Scientist: The surface our antibody Fv covers is mostly helices and loops, with nonpolar patches among charged side chains. It belongs to a bacterial VapC family toxin of a type II toxin-antitoxin system.

The target is: MGRVYQVTAYLADTHVLIWALDGSDELSEQHTAILNSDALIFVSIASLWEIAIKTALGKLEAPPRLNEKIESAGFSILPIELAHIEALKDLPQHHRDPFDRLLIAQAKTVGLTILTADRQLKRYTVDIA

The starting binder is: VH: QVQLQESGPGLVKPSETLSLTCTVSGFITRAIELHWVRQAPGKGLEWLGVINNPESTHYNTPFTSRLTISVDTSKNQFSLKLSSVTAADTAVYYCARDGDWALYHWGQGTLVTVSS VL: EIVLTQSPDFQSVTPKEKVTITCRASQSVGKYLHWYQQKPDQSPKLLIKHASSLISGIPSRFSGSGSGTDFTLTINSLEAEDAATYYCQQDESAIVTFGQGTKLEIK

Folding the sequences together gives this model.
Amino acid sequence: MGRVYQVTAYLADTHVLIWALDGSDELSEQHTAILNSDALIFVSIASLWEIAIKTALGKLEAPPRLNEKIESAGFSILPIELAHIEALKDLPQHHRDPFDRLLIAQAKTVGLTILTADRQLKRYTVDIA
Amino acid sequence: QVQLQESGPGLVKPSETLSLTCTVSGFITRAIELHWVRQAPGKGLEWLGVINNPESTHYNTPFTSRLTISVDTSKNQFSLKLSSVTAADTAVYYCARDGDWALYHWGQGTLVTVSS
Amino acid sequence: EIVLTQSPDFQSVTPKEKVTITCRASQSVGKYLHWYQQKPDQSPKLLIKHASSLISGIPSRFSGSGSGTDFTLTINSLEAEDAATYYCQQDESAIVTFGQGTKLEIK
């Protein structure tokens, strides 16, 4: 079922999610403004998966009760669908990071603007902010 | 940067309601985690509760019947109400906010004395 | 309810000495144990998060260790300005608790 949204919808990448939950000074003024708006902001299961892996490896510090914090902040969880996986096959090979690639595929498939500090995402046909 | 300021009356009569406000400036997002902590004279830190959003609070067990923590997001203003106070509630009251995954941001504190 | 018990309650210390303060949790808090310093008439100040991660701007003479139930704050060469009360705190639970505090004084 196709749907036309009247409000811009966003997909936060993993770093923006972490920074938003932490109230970090790392957030840009643009991202802060979007995060304080009425916009619908998604968080992908791929980002939660990435956090779990990196925390287990000692590569990322994350708070306890992450799911509670995400829910309390009013983010919407974006599940992984078969269409998102199929879209991966057609992505150019600019990135090797499987989490980033899935995030891009989801944003293209769903029609979301990605909130990211990673300038390399401009190499894809996807809206970024 | 995040800055916190407690305000409210310094003197409250026994059996009445203690009411304090914490005004938060600087960076504010959906991820609000504002804590209230108090410290009786010469004593240690006592956590009272936290508010994550208008409908999500957690209170320290002894205070569940007397304590209300709320937020007015349009003013970035947080409130603490503690009912039926006694001399035991005399303390310096702090608001504190999560930052870098711990209580990094603290207000200066405000002394509230409960006395007739 | 997770009870944090600090030891010692009080210690009189000589400058340049090594000081060790312990915090024991009544149940595991993983690494979610933080340390604060509070000087007279001041707000608490975060020193260490997640057991061992030193906060930016805190002198390197401060360090923390431990996980689960047993945690230690170490000051490797005490300076006069380190006279303060130190608190551990956990947020593994949604109900936050503090230790009772450890007061350090200079001899």
């Amino acid at each position: 079922m196709g749907r036309v949204y009247q409000v811009t919808a966003y997909l936060a990448d993993t770093h923006v999610l972490i920074w938003a939950l932490d109230g970090s000074d790392e957030l840009s003024e643009q991202h802060t403004a979007i995060l304080n708006s009425d916009a619908l902001i998604f968080v992908s299961i791929a980002s939660l998966w990435e956090i779990a892996i990196k925390t287990a490896l000692g590569k990322l510090e994350a708070p306890p009760r992450l799911n509670e914090k995400i829910e309390s902040a009013g983010f919407s969880i974006l599940p992984i669908e078969l269409a998102h996986i199929e879209a991966l096959k057609d992505l150019p090979q600019h990135h090797r990071d499987p989490f980033d690639r899935l995030l891009i595929a989801q944003a293209k498939t769903v029609g979301l603007t990605i909130l990211t500090a990673d300038r390399q995402l401009k190499r894809y046909t996807v809206d970024i902010a | 940067q995040v800055q916190l300021q407690e305000s409210g009356p310094g003197l409250v009569k026994p059996s009445e309601t203690l009411s304090l406000t914490c005004t938060v400036s600087g960076f504010i997002t959906r991820a609000i985690e504002l804590h209230w902590v108090r410290q009786a004279p010469g004593k240690g830190l006592e956590w009272l509760g936290v508010i994550n959003n208008p409908e999500s609070t957690h209170y320290n067990t002894p205070f569940t019947s007397r304590l209300t923590i709320s937020v007015d997001t349009s003013k970035n203003q947080f409130s603490l109400k503690l009912s039926s106070v006694t001399a035991a509630d005399t303390a310096v009251y702090y608001c504190a906010r999560d930052g870098d995954w711990a209580l990094y941001h603290w207000g200066q504190g405000t002394l509230v004395t409960v006395s007739s | 309810e997770i009870v944090l018990t600090q030891s010692p309650d009080f210690q009189s210390v000589t400058p340049k000495e090594k000081v060790t303060i312990t915090c024991r949790a009544s149940q595991s808090v993983g690494k979610y144990l933080h340390w604060y310093q509070q000087k007279p008439d001041q707000s608490p100040k975060l020193l260490i998060k997640h057991a061992s991660s030193l906060i930016s701007g805190i002198p390197s003479r401060f360090s923390g260790s431990g996980s689960g139930t047993d945690f230690t704050l170490t000051i490797n060469s005490l300076e006069a300005e380190d006279a303060a009360t130190y608190y551990c705190q956990q947020d593994e639970s949604a109900i936050v608790t503090f230790g009772q505090g450890t007061k350090l004084e200079i001899k």

Colleague: All structures and outcomes here are model predictions, so experiments might show something different. Numbering runs sequentially along each chain, and binder residues are marked VH or VL.

Scientist: The first round is VL S93→W, in CDR-L3, where the serine's backbone hydrogen-bonds to target R65. Is it likely to hurt the interaction?

Colleague: Yes, predicted binding is far worse. The variant cannot be placed reliably on the target, so its contacts are unknown. An indole may be too bulky for a loop lying this close to R65.

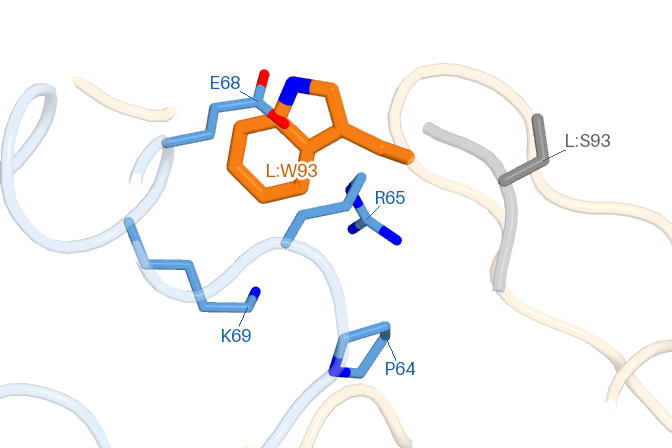
VL S93→W laid onto the starting design's pose, with the old side chain gray, the new one orange, and target P64, R65, E68 and K69 blue. Only one of the repeated predictions is pictured each time, with dashes for its possible hydrogen bonds; the text follows the consensus of the predictions, so the two can differ.

Scientist: VH E33, in CDR-H1, forms a salt bridge with target K69, and VL S53, in CDR-L2, hydrogen-bonds to target E61. Does VH E33→I + VL S53→M lose or gain affinity relative to the parent sequence, our best so far?

Colleague: It loses a great deal of predicted affinity, and no dependable pose emerges. Neither nonpolar replacement can supply the old polar bond, though I can't apportion the blame.

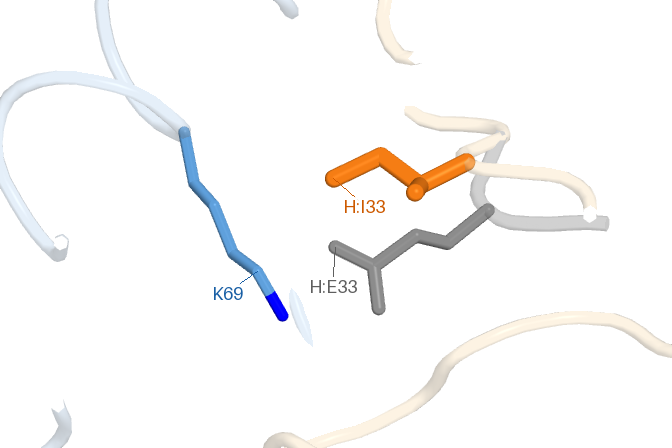
VH E33→I beside target K69.

Scientist: VL A94, in CDR-L3, only grazes target R65. Is VL A94→Q harmful or helpful to the complex?

Colleague: Very harmful in the prediction, with the binding geometry unresolved. So slight a contact doesn't explain that, though there may be little room for a longer side chain.

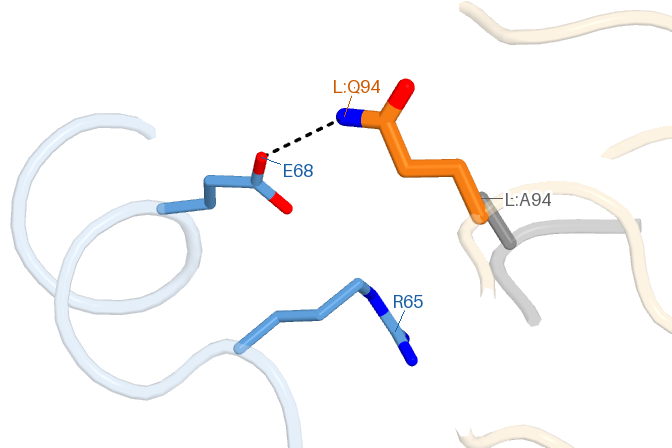
VL A94→Q near target R65 and E68.

Scientist: VL H50, in CDR-L2, brushes target E61 and A62. Tell me whether VL H50→Y gains or loses affinity.

Colleague: It is predicted to lose affinity, less severely than the earlier variants. Its placement is uncertain, but the longer, hydroxyl-tipped ring may fit poorly against that target loop.

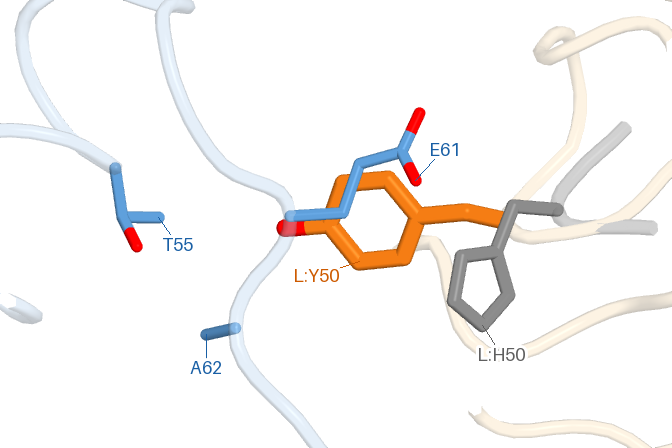
VL H50→Y with target T55, E61 and A62.

Scientist: VH N52, in CDR-H2, rests against target S72. Does VH N52→L retain, exceed or fall short of the parent sequence's binding?

Colleague: It exceeds it in the model, and is carried forward. Leucine lies against both target E68 and S72, probably offering a better nonpolar surface to the carbon atoms along that helix. Elsewhere, VH R30 gains a hydrogen bond to the backbone of target A73 and contact with F75.

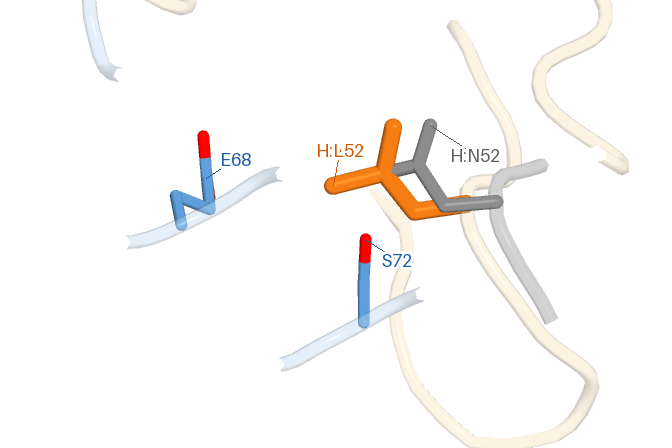
VH N52→L beside target E68 and S72.

Scientist: VL E92 hydrogen-bonds to target R65 through its backbone. Rate VL E92→W: helps, hurts or neutral?

Colleague: It hurts computed binding badly, leaving no trustworthy pose. Tryptophan could in principle keep a backbone bond, so I suspect its bulk disturbs CDR-L3, or the negative charge near the arginine is missed.

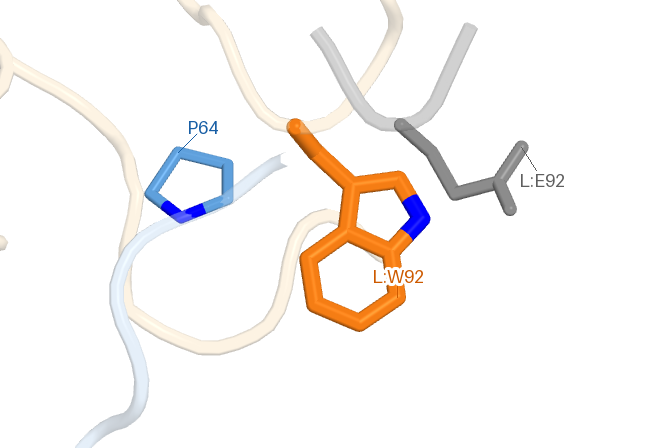
VL E92→W near target P64.

Scientist: VH N53, in CDR-H2, hydrogen-bonds to the backbone of target S72, while VH G99, in CDR-H3, just reaches target D22. Is VH N53→D + VH G99→R likely to hurt?

Colleague: Yes, a large loss is predicted, with no reliable view of the contacts. Aspartate lacks asparagine's side-chain hydrogen-bond donor, and arginine may not fit where glycine sits, despite the acidic target residues nearby. Either could be responsible.

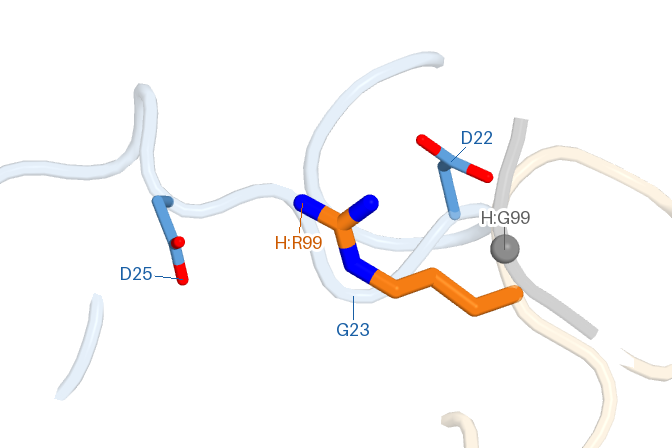
VH G99→R with target D22, G23 and D25.

Scientist: VL S53 hydrogen-bonds to target E61, and the backbone of VL D91 to target R65. Does VL S53→T + VL D91→Y lose or gain affinity?

Colleague: It loses heavily in the prediction, and its position on the target is uncertain. Threonine keeps a hydroxyl, so another aromatic in CDR-L3 seems the likelier cause, but neither mutation appears alone.

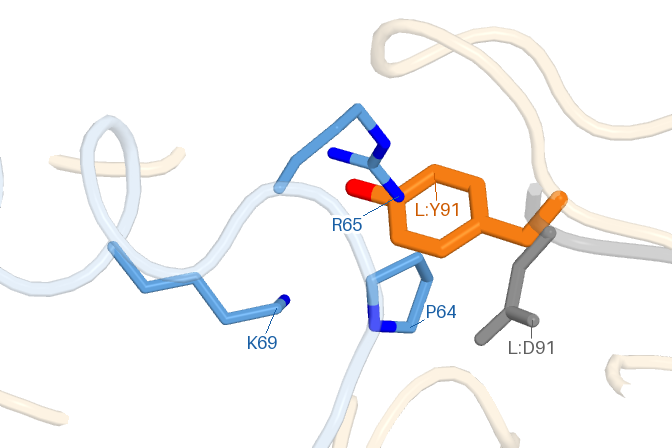
VL D91→Y laid onto the parent's pose, near target P64, R65 and K69.

Scientist: VH L52 now contacts target E68 and S72. Is VH L52→Y harmful or helpful?

Colleague: Harmful, as modelled, so leucine stays. Tyrosine keeps the S72 contact but gives up E68. VH R30 also loses touch with target F75, and VH D98 trades a salt bridge with target K69 for a position near the like-charged target D22. The rigid ring may fit the helix less well and shift the neighbouring loops.

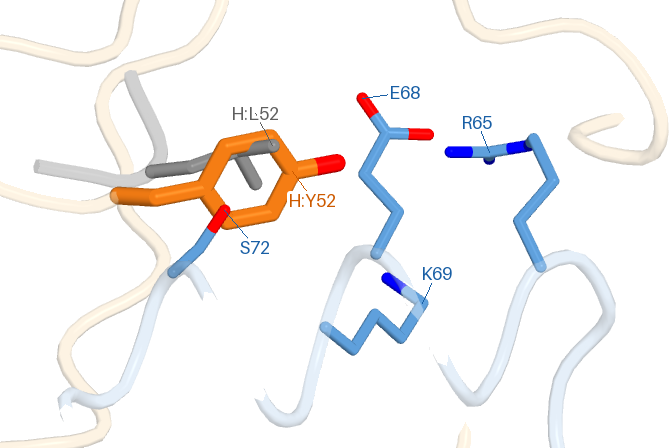
VH L52→Y with target R65, E68, K69 and S72.

Scientist: VH N53 still bonds to the backbone of target S72, and VH G99 still skims target D22. Tell me whether VH N53→W + VH G99→L gains or loses affinity.

Colleague: It loses a lot of computed affinity, and the complex has no well-defined arrangement. Both positions receive much larger side chains, which may break the bond to S72 or strain a loop that relies on glycine's flexibility. Again, the two effects can't be separated.

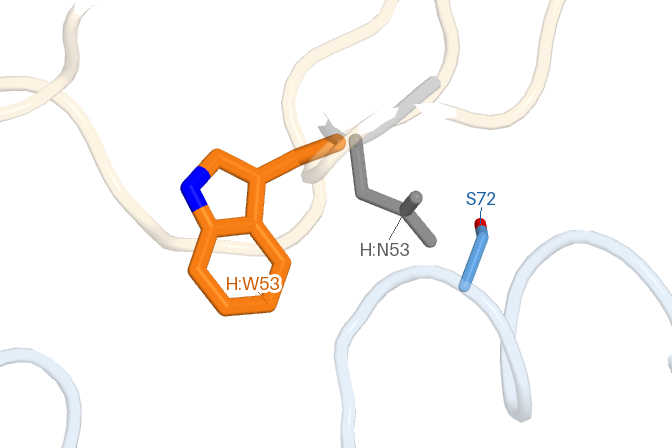
VH N53→W laid onto the parent's pose, beside target S72.

Scientist: In the current parent sequence, VH T29 of CDR-H1 hydrogen-bonds to target N36 through both backbone and side chain. Does VH T29→K retain, exceed or fall short of the parent's binding?

Colleague: It is predicted to exceed it, and becomes the parent sequence. Lysine keeps the backbone bond, lies along N36 and forms a salt bridge with target D38, while VL A94 loses contact with target R65. Reaching that acidic loop residue plausibly accounts for the gain in this setting.

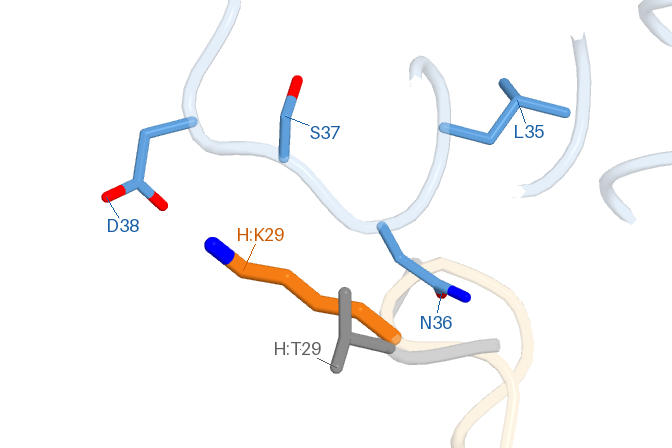
VH T29→K with target L35, N36, S37 and D38.

Scientist: VH R30, in CDR-H1, hydrogen-bonds to the backbones of target L35, S37, A39 and G74, and nestles against L35, I41, A73 and F75. VL H50 lightly touches target E61 and A62. Rate VH R30→K + VL H50→F: helps, hurts or neutral?

Colleague: Roughly neutral in the model, so the parent sequence stays. Lysine still lies against target L35, A73 and F75, but loses I41 and the backbone bonds that arginine's broad tip provides. Phenylalanine settles against target E61, which VH W101 no longer presses on, and VL A94 regains target R65. Gains may offset losses, or those hydrogen bonds may matter less than they appear to.

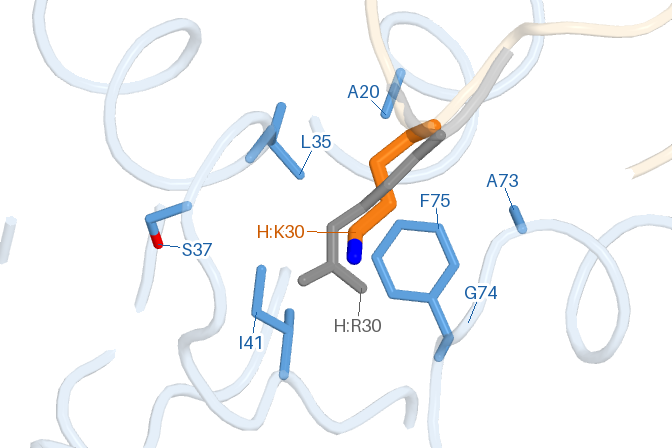
VH R30→K among target A20, L35, S37, I41, A73, G74 and F75.

Scientist: VH S56, in CDR-H2, scarcely reaches target S72, and VH D98, in CDR-H3, lies near target D22, another aspartate. Is VH S56→N + VH D98→I likely to hurt the interaction?

Colleague: No, it is expected to help, and both mutations are carried forward. The longer asparagine hydrogen-bonds to target E68 and S72, while isoleucine only grazes D22 and removes a negative charge beside it. VH N53 also comes to rest against target S72, and VL A94 against target R65. New hydrogen bonds and reduced repulsion are both plausible causes, and neither mutation can take the credit alone.

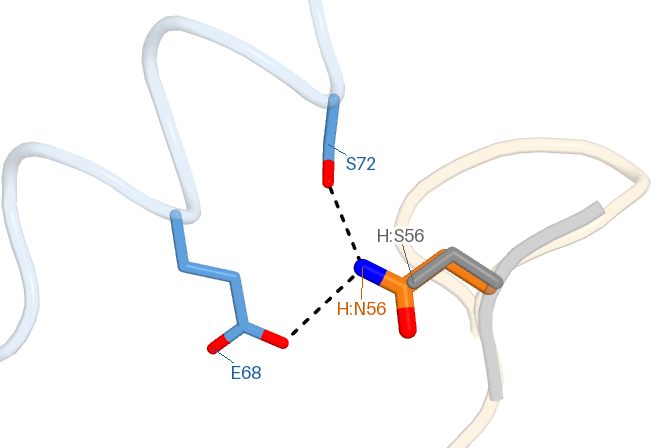
VH S56→N beside target E68 and S72.

Scientist: VH K29 now lies along target N36 and hydrogen-bonds to it through its own backbone. Does VH K29→T lose or gain affinity relative to the parent sequence?

Colleague: Neither; predicted affinity is about the same, and lysine is kept. Threonine holds the backbone bond and restores a side-chain hydrogen bond to N36. This parent lacks the lysine's earlier salt bridge with target D38, which may be why the two residues now serve about equally well.

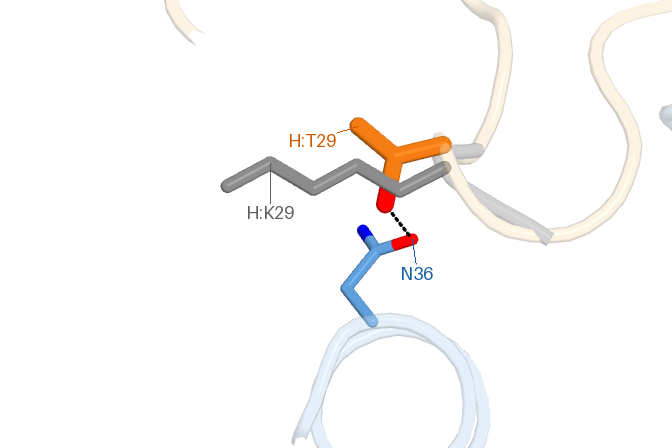
VH K29→T beside target N36.

Scientist: Which design ranks best overall?

Colleague: The one carrying VH T29→K + VH N52→L + VH S56→N + VH D98→I, with VL unchanged. Its predicted binding is far better than the starting design's, and its interface is modelled with confidence.

Its sequence is: VH: QVQLQESGPGLVKPSETLSLTCTVSGFIKRAIELHWVRQAPGKGLEWLGVILNPENTHYNTPFTSRLTISVDTSKNQFSLKLSSVTAADTAVYYCARIGDWALYHWGQGTLVTVSS VL: EIVLTQSPDFQSVTPKEKVTITCRASQSVGKYLHWYQQKPDQSPKLLIKHASSLISGIPSRFSGSGSGTDFTLTINSLEAEDAATYYCQQDESAIVTFGQGTKLEIK

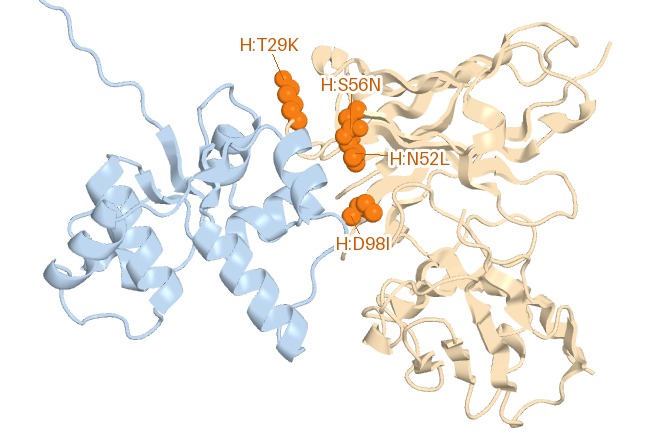
The whole final complex, with the target pale blue, the binder pale orange, and the side chains that differ from the start as orange spheres.

Scientist: So what does this target want from a binder?

Colleague: The predictions favor a mix of nonpolar and polar partners along the target helix bearing E68, K69 and S72. Leucine at VH 52 does better there than asparagine or tyrosine. Around it, the best design pairs the acidic VH E33 with target K69, and makes hydrogen bonds from VH N53, N56 and H58.

In CDR-H3, the large aromatic VH W101 covers target I18, L21, D22 and E61 through P63, though no round tests it. An uncharged VH 98 near target D22 is favored, at least together with VH N56. In CDR-H1, a long, basic side chain at VH 30 suits the patch around target L35 and F75, while lysine's advantage over threonine at VH 29 depends on the rest of the sequence.

On the VL side, Y32 rests on target P63 and P64, the basic VL K49 and the hydroxyl of VL S53 meet target E61, and the backbone of VL 91 to 93 holds target R65. The predictions favor keeping bulkier side chains out of VL 91 to 94 and tyrosine out of VL 50. They also favor retaining VH E33, N53 and G99 and VL S53, although the evidence for those comes only from paired mutations.